The binder covers a surface of the medium/long-chain acyl-CoA thioesterase YigI that runs from the N-terminal segment and its adjoining helix, across a second helix, to the edge of a β-strand. All structures and effects described here are predicted, and none rests on a binding measurement.

The target sequence is: MVTLDIGTARMVLAAQPFSVLLGARLEVFEKGRAILAVPMRENLKQQNGFLHGGVLAYAADNAITFAAGSTLGPEVLTSGVTISYVRPASGVTLRAEAEVTYTGRRQAVCRCDLYAVAEDGARVLSAVAQGSVLCVS

The starting minibinder, of 68 residues, is: NRENFTPEEEERIEQDGRLLAAYLGVNGEEGEELARSLAELFRRDPELRREAEEFVEEALGTYIFFFR

Predicted structure:
Amino acid sequence: MVTLDIGTARMVLAAQPFSVLLGARLEVFEKGRAILAVPMRENLKQQNGFLHGGVLAYAADNAITFAAGSTLGPEVLTSGVTISYVRPASGVTLRAEAEVTYTGRRQAVCRCDLYAVAEDGARVLSAVAQGSVLCVS
Amino acid sequence: NRENFTPEEEERIEQDGRLLAAYLGVNGEEGEELARSLAELFRRDPELRREAEEFVEEALGTYIFFFR
């Protein structure tokens, strides 16, 4: 029987070309919880110098999928993600913290809070998201 | 011997090095250096190359996330 550990989860992330392009890292992967970090490179910023909202949406989507996969198993399909941007993201790292809030037989509902982390380590909430993930096995 | 690999084989060797560095959790410049060192070992040692490739294929084939 093969179990999903953080090493294997990191390999799965590294096999995603878009995640590699963005420099995403999986910092936490445990039952019901996943944390994805994305460096705030200059080419990921929008015209006013804040991190592009599309990067936040990517991070929420992927972090939610990993969090759900840790409880439902490795064969999952994210069916929807809703994100609300509450503050422009400025800093050096985006940190998407996803947590499973409900597990049914074939579905998980997750929340994801997204923080902009400054050079000095200060964290500011930039977005909140919710998503649902389906078991396809 | 680098000159004996097809472009496809070379790409796979380099990808396996990167995936294994990721598996080990080594990021940034250190991770890139580790990936290059692993790729070089795979070029020099056919048995190690085969074992690494099998490990990567088994891990990725078992853990499939479907994204929209």
């Amino acid at each position: 029987m093969v179990t999903l550990d953080i090493g294997t989860a990191r390999m799965v992330l590294a096999a995603q070309p878009f995640s590699v392009l963005l420099g995403a890292r999986l910092e936490v992967f445990e039952k019901g919880r996943a944390i994805l970090a994305v460096p705030m490179r200059e080419n990921l910023k929008q015209q006013n110098g804040f991190l592009h909202g599309g990067v936040l949406a990517y991070a929420a989507d992927n972090a939610i999928t990993f969090a759900a996969g840790s409880t439902l198993g490795p064969e999952v399909l994210t069916s929807g993600v809703t994100i609300s941007y509450v503050r422009p993201a400025s800093g050096v790292t985006l940190r998407a913290e996803a947590e499973v809030t409900y597990t049914g037989r074939r579905q998980a509902v997750c929340r994801c809070d997204l923080y902009a982390v400054a050079e000095d380590g200060a964290r500011v909430l930039s977005a909140v998201a919710q998503g649902s993930v389906l078991c396809v096995s | 011997n680098r000159e004996n690999f097809t472009p496809e084989e070379e790409e796979r060797i380099e990808q396996d090095g990167r995936l294994l560095a990721a598996y080990l959790g080594v990021n940034g410049e250190e991770g890139e250096e580790l990936a290059r060192s692993l790729a070089e070992l795979f070029r020099r040692d056919p048995e190690l190359r085969r074992e690494a490739e099998e490990f990567v294929e088994e891990a990725l084939g078992t853990y499939i996330f479907f994204f929209r």

Helices 1 and 3 of the binder face the target helix bearing Met11, while its C-terminal tail forms a short strand beside target Val76. Each variant is built on and compared with the best design so far, termed the template.

The p.Leu19Tyr/p.Arg68Met variant changes Leu19, which lies in helix 1 against target Met11, Ala14 and Ala15, and the terminal Arg68, which touches target Leu77, Thr78 and Ser79. It is predicted to gain considerable affinity and becomes the template. Tyr19 keeps the same partners, and Met68 makes a backbone hydrogen bond to target Asp61. Binder Tyr23 gains a hydrogen bond to target Asp5, while Ile64 and Phe67 reach target Glu75 and Tyr58, respectively. Fuller coverage of the helix or a better seated tail could be responsible, but the two cannot be separated.

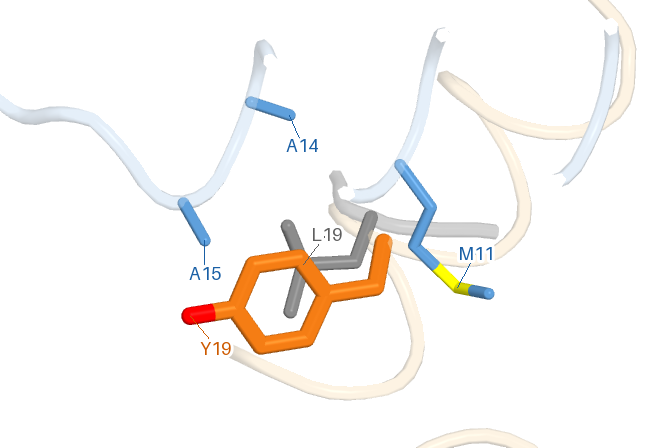
The p.Leu19Tyr mutation beside target Met11, Ala14 and Ala15, with the old side chain gray, the new one orange and target residues blue. Dashes in these pictures mark polar contacts in a single prediction; the text counts only contacts that most of the models share.

In p.Glu58Val/p.Met68His, the binder exchanges Glu58 of helix 3, which touches target Val2 and hydrogen-bonds to its backbone, and Met68, the partner of target Asp61. In this model, the pair appears to leave the binder much worse at binding, and the template stands. Val58 has no stable contact, His68 only grazes target Asp61 and Leu77, and binder Phe66 loses its backbone hydrogen bonds to target Val76 and Thr78. Loosened strand pairing probably contributes, whichever mutation causes it.

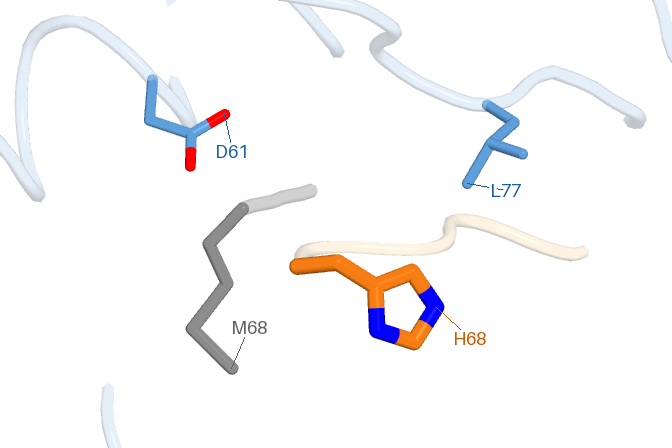
The p.Met68His mutation with target Asp61 and Leu77.

The p.Ala59Met/p.Phe67Arg variant alters Ala59 of helix 3, in marginal contact with target Val2, Thr8 and Met11, and Phe67 of the tail, which rests against target Gln16, Tyr58, Asp61, Asn62 and Thr65. So modified, the binder is expected to bind far less readily, and neither mutation is kept. Met59 settles against target Thr8 and Met11, but Arg67 makes only glancing contacts, and binder Ile64 loses its backbone hydrogen bond to target Pro74. Lost aromatic packing and crowding at position 59 are both plausible causes.

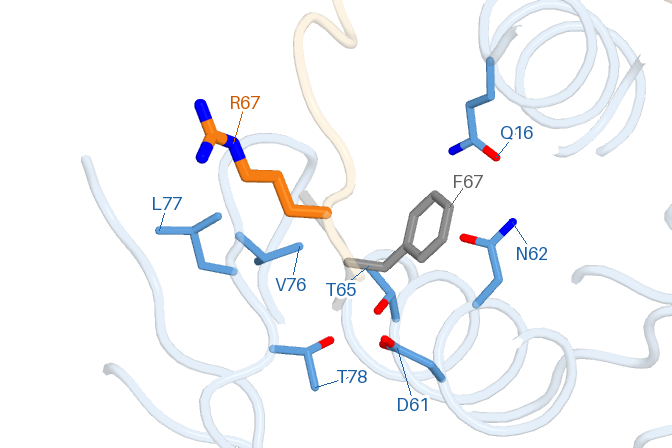
The p.Phe67Arg mutation among target Gln16, Asp61, Asn62, Thr65 and Val76 to Thr78.

The single mutation p.Ala59Val adds two methyl groups to the same alanine at the fringe of target Val2, Thr8 and Met11. Against the target, this variant is predicted to perform better than the template, which it replaces. Val59 now engages all three residues. A small branched side chain seems to fill space that alanine leaves empty, outweighing losses elsewhere that include the hydrogen bond from binder Tyr23 to target Asp5.

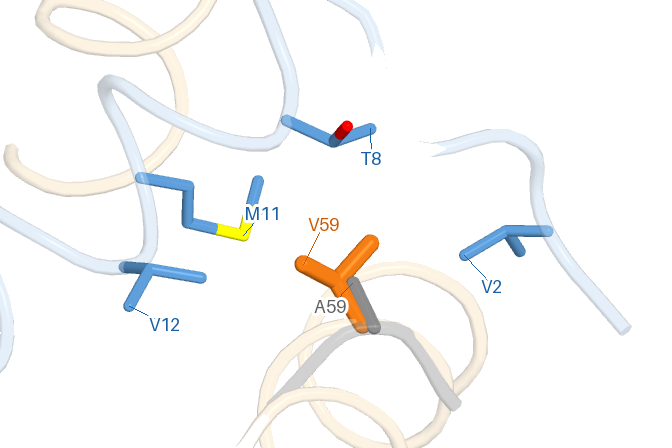
The p.Ala59Val mutation with target Val2, Thr8, Met11 and Val12.

On the binder's strand, p.Phe65Val replaces a ring surrounded by target Leu4, Val12, Thr65, Phe66, Gly69 and Val76. The variant is predicted to lose substantial affinity and is set aside. Val65 reaches only target Val12 and Thr65, and binder Glu58 no longer hydrogen-bonds to target Val2. Valine generally suits a strand, but is probably too short for this largely hydrophobic pocket.

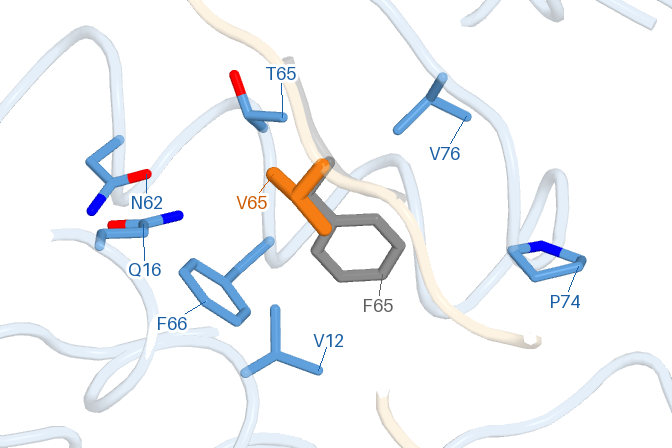
The p.Phe65Val mutation among target Val12, Gln16, Asn62, Thr65, Phe66, Pro74 and Val76.

In helix 1, p.Tyr19Ala removes the ring lying across target Met11, Ala14 and Ala15. In the model, this appears to leave the binder worse at binding, so Tyr19 stays. Ala19 touches only target Met11. The two target alanines project very little from their helix, and the binder presumably needs a large side chain to reach them.

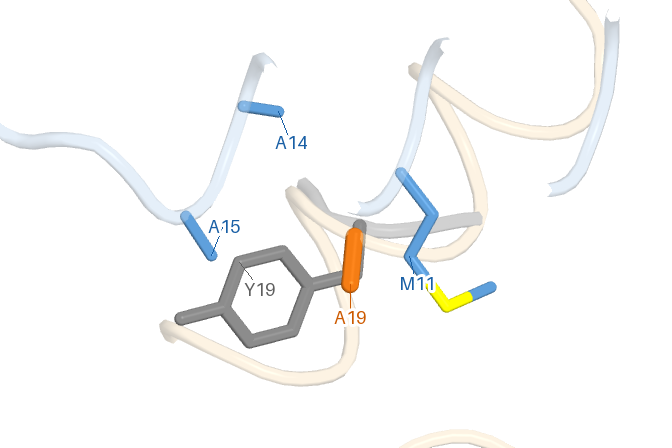
The p.Tyr19Ala mutation with target Met11, Ala14 and Ala15.

The p.Phe66Arg mutation concerns a binder strand residue that contacts target Leu77 and pairs through its backbone with target Val76 and Thr78. Carrying arginine, the binder is expected to bind more readily, and this design becomes the template. Arg66 preserves those interactions, while binder Phe65 gains a backbone hydrogen bond to target Gln16 and binder Phe67 reaches target Phe18. Side chains alternate direction along a strand, so position 66 probably faces away from its neighbour's pocket and may suit a polar residue. Its own contacts do not explain the gain.

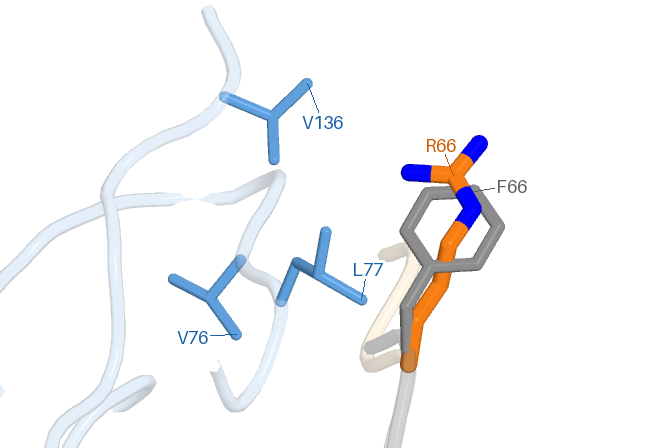
The p.Phe66Arg mutation with target Val76, Leu77 and Val136.

The p.Glu10Asp/p.Asn27Glu variant changes Glu10 of helix 1, which has no persistent target contact, and the loop residue Asn27, which touches target Arg25. Its predicted performance is on par with the template, which is retained. Asp10 remains unengaged, Glu27 forms a salt bridge with target Arg25, and binder Phe67 loses contact with target Phe18. An exposed ion pair may barely repay the cost of displacing water from both charges.

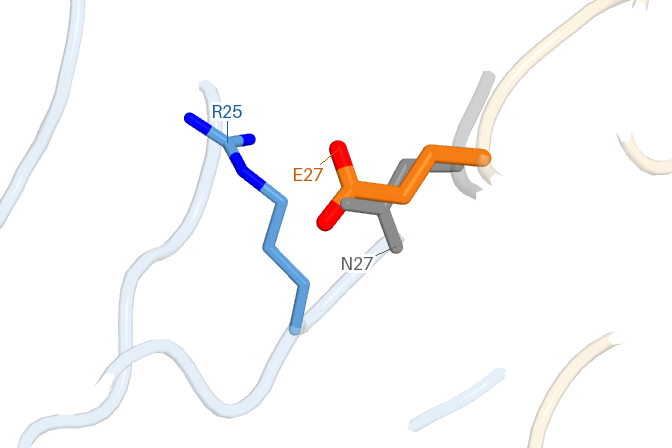
The p.Asn27Glu mutation beside target Arg25.

The p.Val59Leu mutation lengthens the side chain between target Val2, Thr8 and Met11. The variant is predicted to lose a great deal of affinity, and valine is kept. Leu59 contacts target Thr8 and Met11 but not Val2, whose backbone also loses its hydrogen bonds with binder Glu58 and Tyr63. The extra bulk seems to displace the target's N-terminal segment.

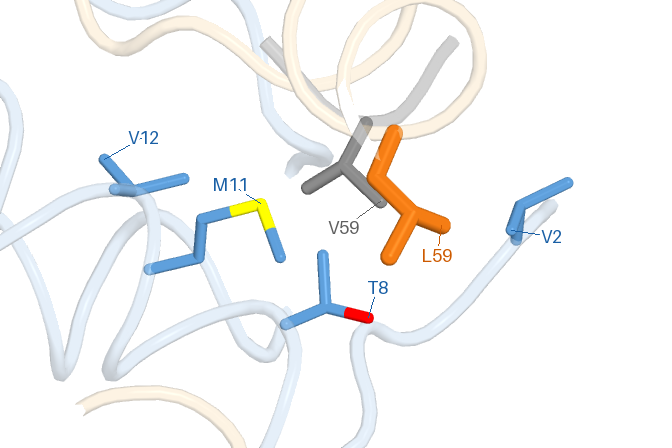
The p.Val59Leu mutation with target Val2, Thr8, Met11 and Val12.

The p.Tyr23Asn/p.Leu60Tyr variant alters Tyr23 of helix 1, which covers target Gly7, Thr8 and Met11, and Leu60 of helix 3, which meets target Met11, Val12 and Ala15. In this model, the combination appears to leave the binder far worse at binding, and it is not adopted. No reliable arrangement of the complex emerges, so new contacts cannot be assigned. Removing a broad ring at one site or inserting one into limited space at the other could each disrupt helix packing.

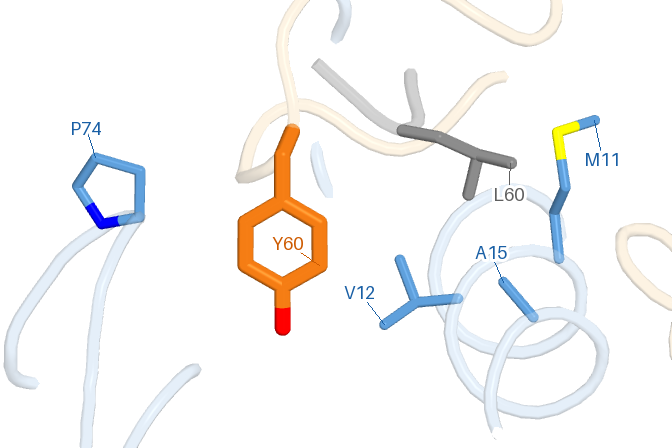
The p.Leu60Tyr mutation superposed on the template's pose, with target Met11, Val12, Ala15 and Pro74.

In p.Phe65Leu/p.Arg66Met, adjacent strand residues change: Phe65, which contacts target Leu4, Val12, Phe66, Gly69 and Val76, and Arg66, which lies against target Leu77. With both mutations, the binder is expected to bind much less readily, and the template is unchanged. Leu65 retains only target Val12 and Phe66, whereas Met66 still touches target Leu77 and hydrogen-bonds to the target strand. An underfilled pocket would agree with p.Phe65Val, although methionine may also contribute.

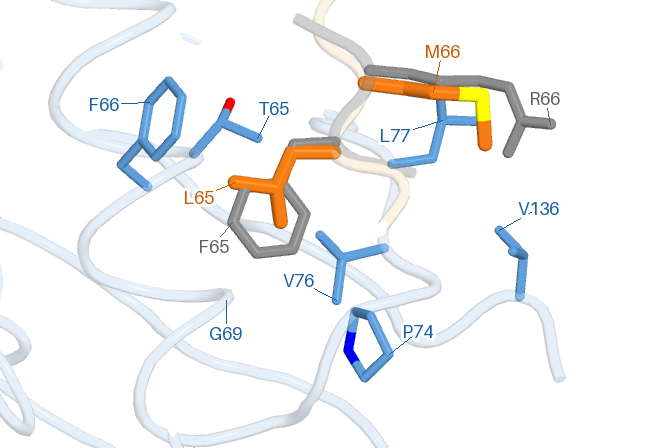
The p.Phe65Leu/p.Arg66Met mutations among target Thr65, Phe66, Gly69, Pro74, Val76, Leu77 and Val136.

Taken alone, p.Asn27Glu places a negative charge on the loop residue beside target Arg25. Against the target, the variant is computed to perform about as well as the template, and Asn27 is retained. The salt bridge forms again, and binder Phe67 again parts from target Phe18. It is therefore unlikely that p.Glu10Asp masks a benefit in the earlier pair.

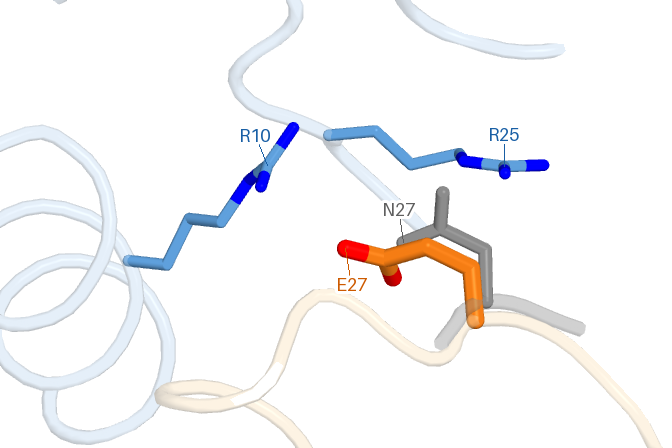
The p.Asn27Glu mutation with target Arg10 and Arg25.

The p.Val56Leu mutation enlarges a helix 3 residue whose only target partner is Met11. The variant is predicted to suffer a large loss of affinity and is discarded. The binder can no longer be placed on the target with confidence. Target Met11 is already surrounded by binder side chains, so leucine may crowd it or disturb the binder's own helix packing.

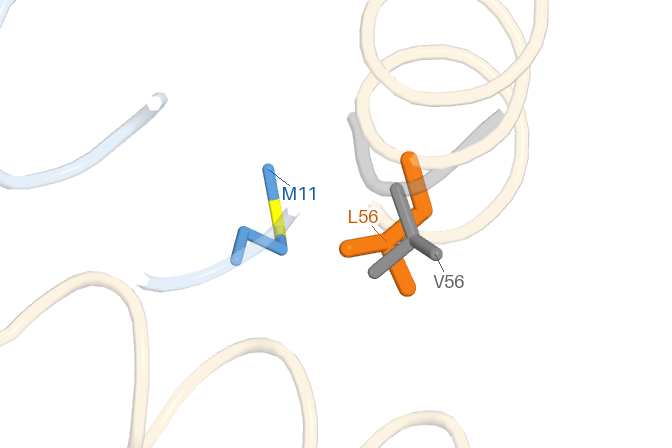
The p.Val56Leu mutation superposed on the template's pose, with target Met11.

The p.Tyr63Ala/p.Met68Arg variant changes loop residue Tyr63, which contacts target Val2, Thr3, Leu4 and Pro74 and hydrogen-bonds to the Val2 and Leu4 backbone, together with Met68, beside target Asp61 and Thr78. In the model, these mutations appear to make binding much worse, and neither is carried forward. Ala63 merely brushes target Val12 and Pro74, Arg68 shifts to target Leu77, and binder Phe65 and Phe67 both lose their interactions with target Gln16. Both ends of the tail probably loosen, though each mutation's share is unresolved.

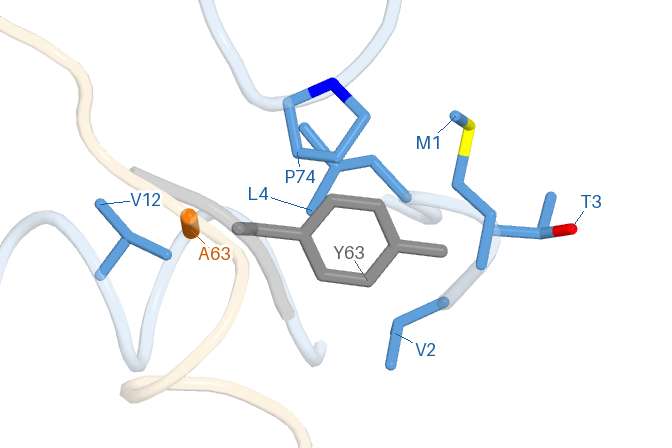
The p.Tyr63Ala mutation with target Met1 to Leu4, Val12 and Pro74.

In p.Thr62Ala/p.Arg66Leu, the substitutions fall on Thr62, at the end of helix 3 against target Met1, and Arg66, beside target Leu77. The resulting binder is expected to bind far less readily, so the template stays. Ala62 only skims target Pro74 and Glu75, and although Leu66 keeps the strand pairing and the Leu77 contact, its neighbours lose hold of target Gln16. An altered helix end or a hydrophobic residue returning to position 66 could account for the decline.

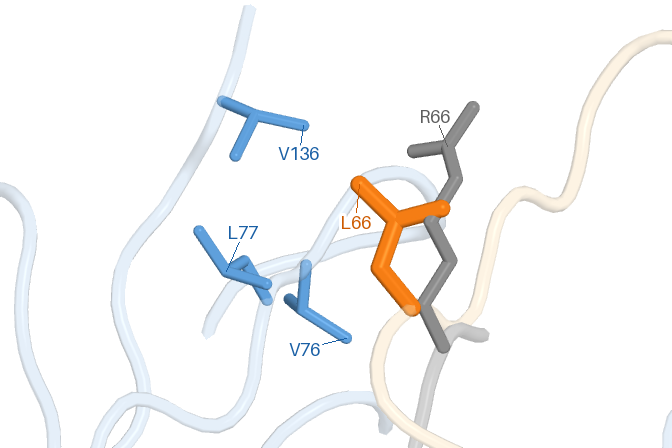
The p.Arg66Leu mutation with target Val76, Leu77 and Val136.

The p.Arg66Ser mutation puts a small, uncharged polar residue at the same position opposite target Val76, Leu77 and Thr78. The variant is predicted to perform on par with the template, and arginine remains. Ser66 keeps the backbone pairing and the contact with target Leu77. Neither length nor charge seems necessary, suggesting that the advantage over phenylalanine comes from polarity or removal of the ring.

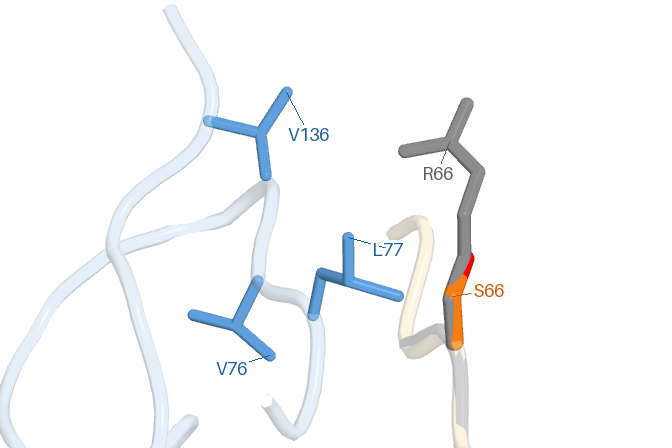
The p.Arg66Ser mutation with target Val76, Leu77 and Val136.

The p.Val59Ser mutation introduces a hydroxyl group where valine meets target Val2, Thr8 and Met11. The variant is predicted to lose affinity sharply and is not kept. No dependable binding geometry is obtained. Since the similarly small alanine supports a defined complex in earlier templates, burying an unpaired polar group may add to the cost of lost packing.

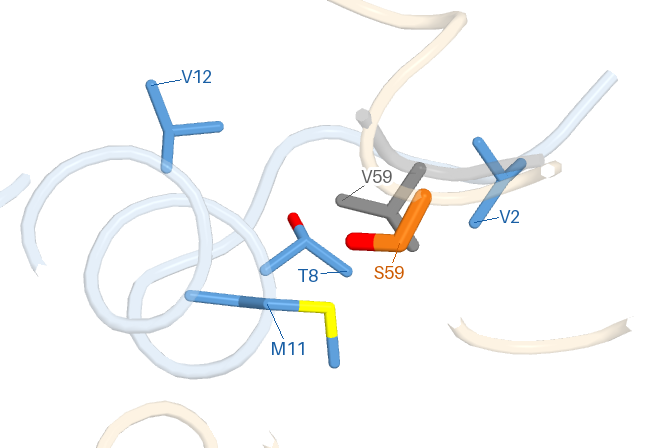
The p.Val59Ser mutation superposed on the template's pose, with target Val2, Thr8, Met11 and Val12.

The best design overall carries p.Leu19Tyr/p.Ala59Val/p.Phe66Arg/p.Arg68Met. Its interface is modelled with confidence, and it is predicted to bind far better than the starting design.

Its sequence is: NRENFTPEEEERIEQDGRYLAAYLGVNGEEGEELARSLAELFRRDPELRREAEEFVEEVLGTYIFRFM

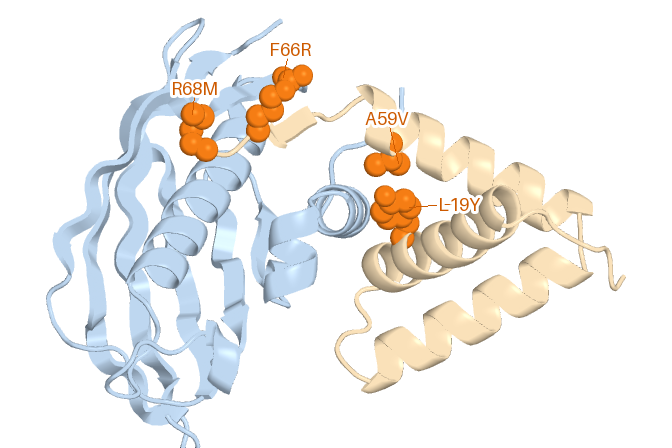
The whole final complex, with the target pale blue, the binder pale orange and side chains that differ from the start as orange spheres.

The predictions favor a binder that encloses target Met11 in closely fitted hydrophobic side chains while pairing a strand with target Val76 to Thr78. On the binder's helices, this means a large residue such as tyrosine at 19 and valine at 56 and 59, with Tyr23 and Leu60, changed only together, best retained. Position 59 is particularly selective: alanine appears too small, leucine too large and serine too small and polar.

In the binder's tail, the models prefer phenylalanine at 65 to fill the pocket and a polar residue, arginine or serine, at 66. Glu58, Thr62 and Tyr63 beside the target's N-terminus, and Phe67 and Met68 near target Asp61, also seem worth preserving, although the evidence comes from paired mutations. A salt bridge to target Arg25 offers no predicted advantage. The changes to avoid are extra bulk at 56 or 59, a smaller side chain at 65, and those that loosen the backbone hydrogen bonds to the target's N-terminal segment or strand edge.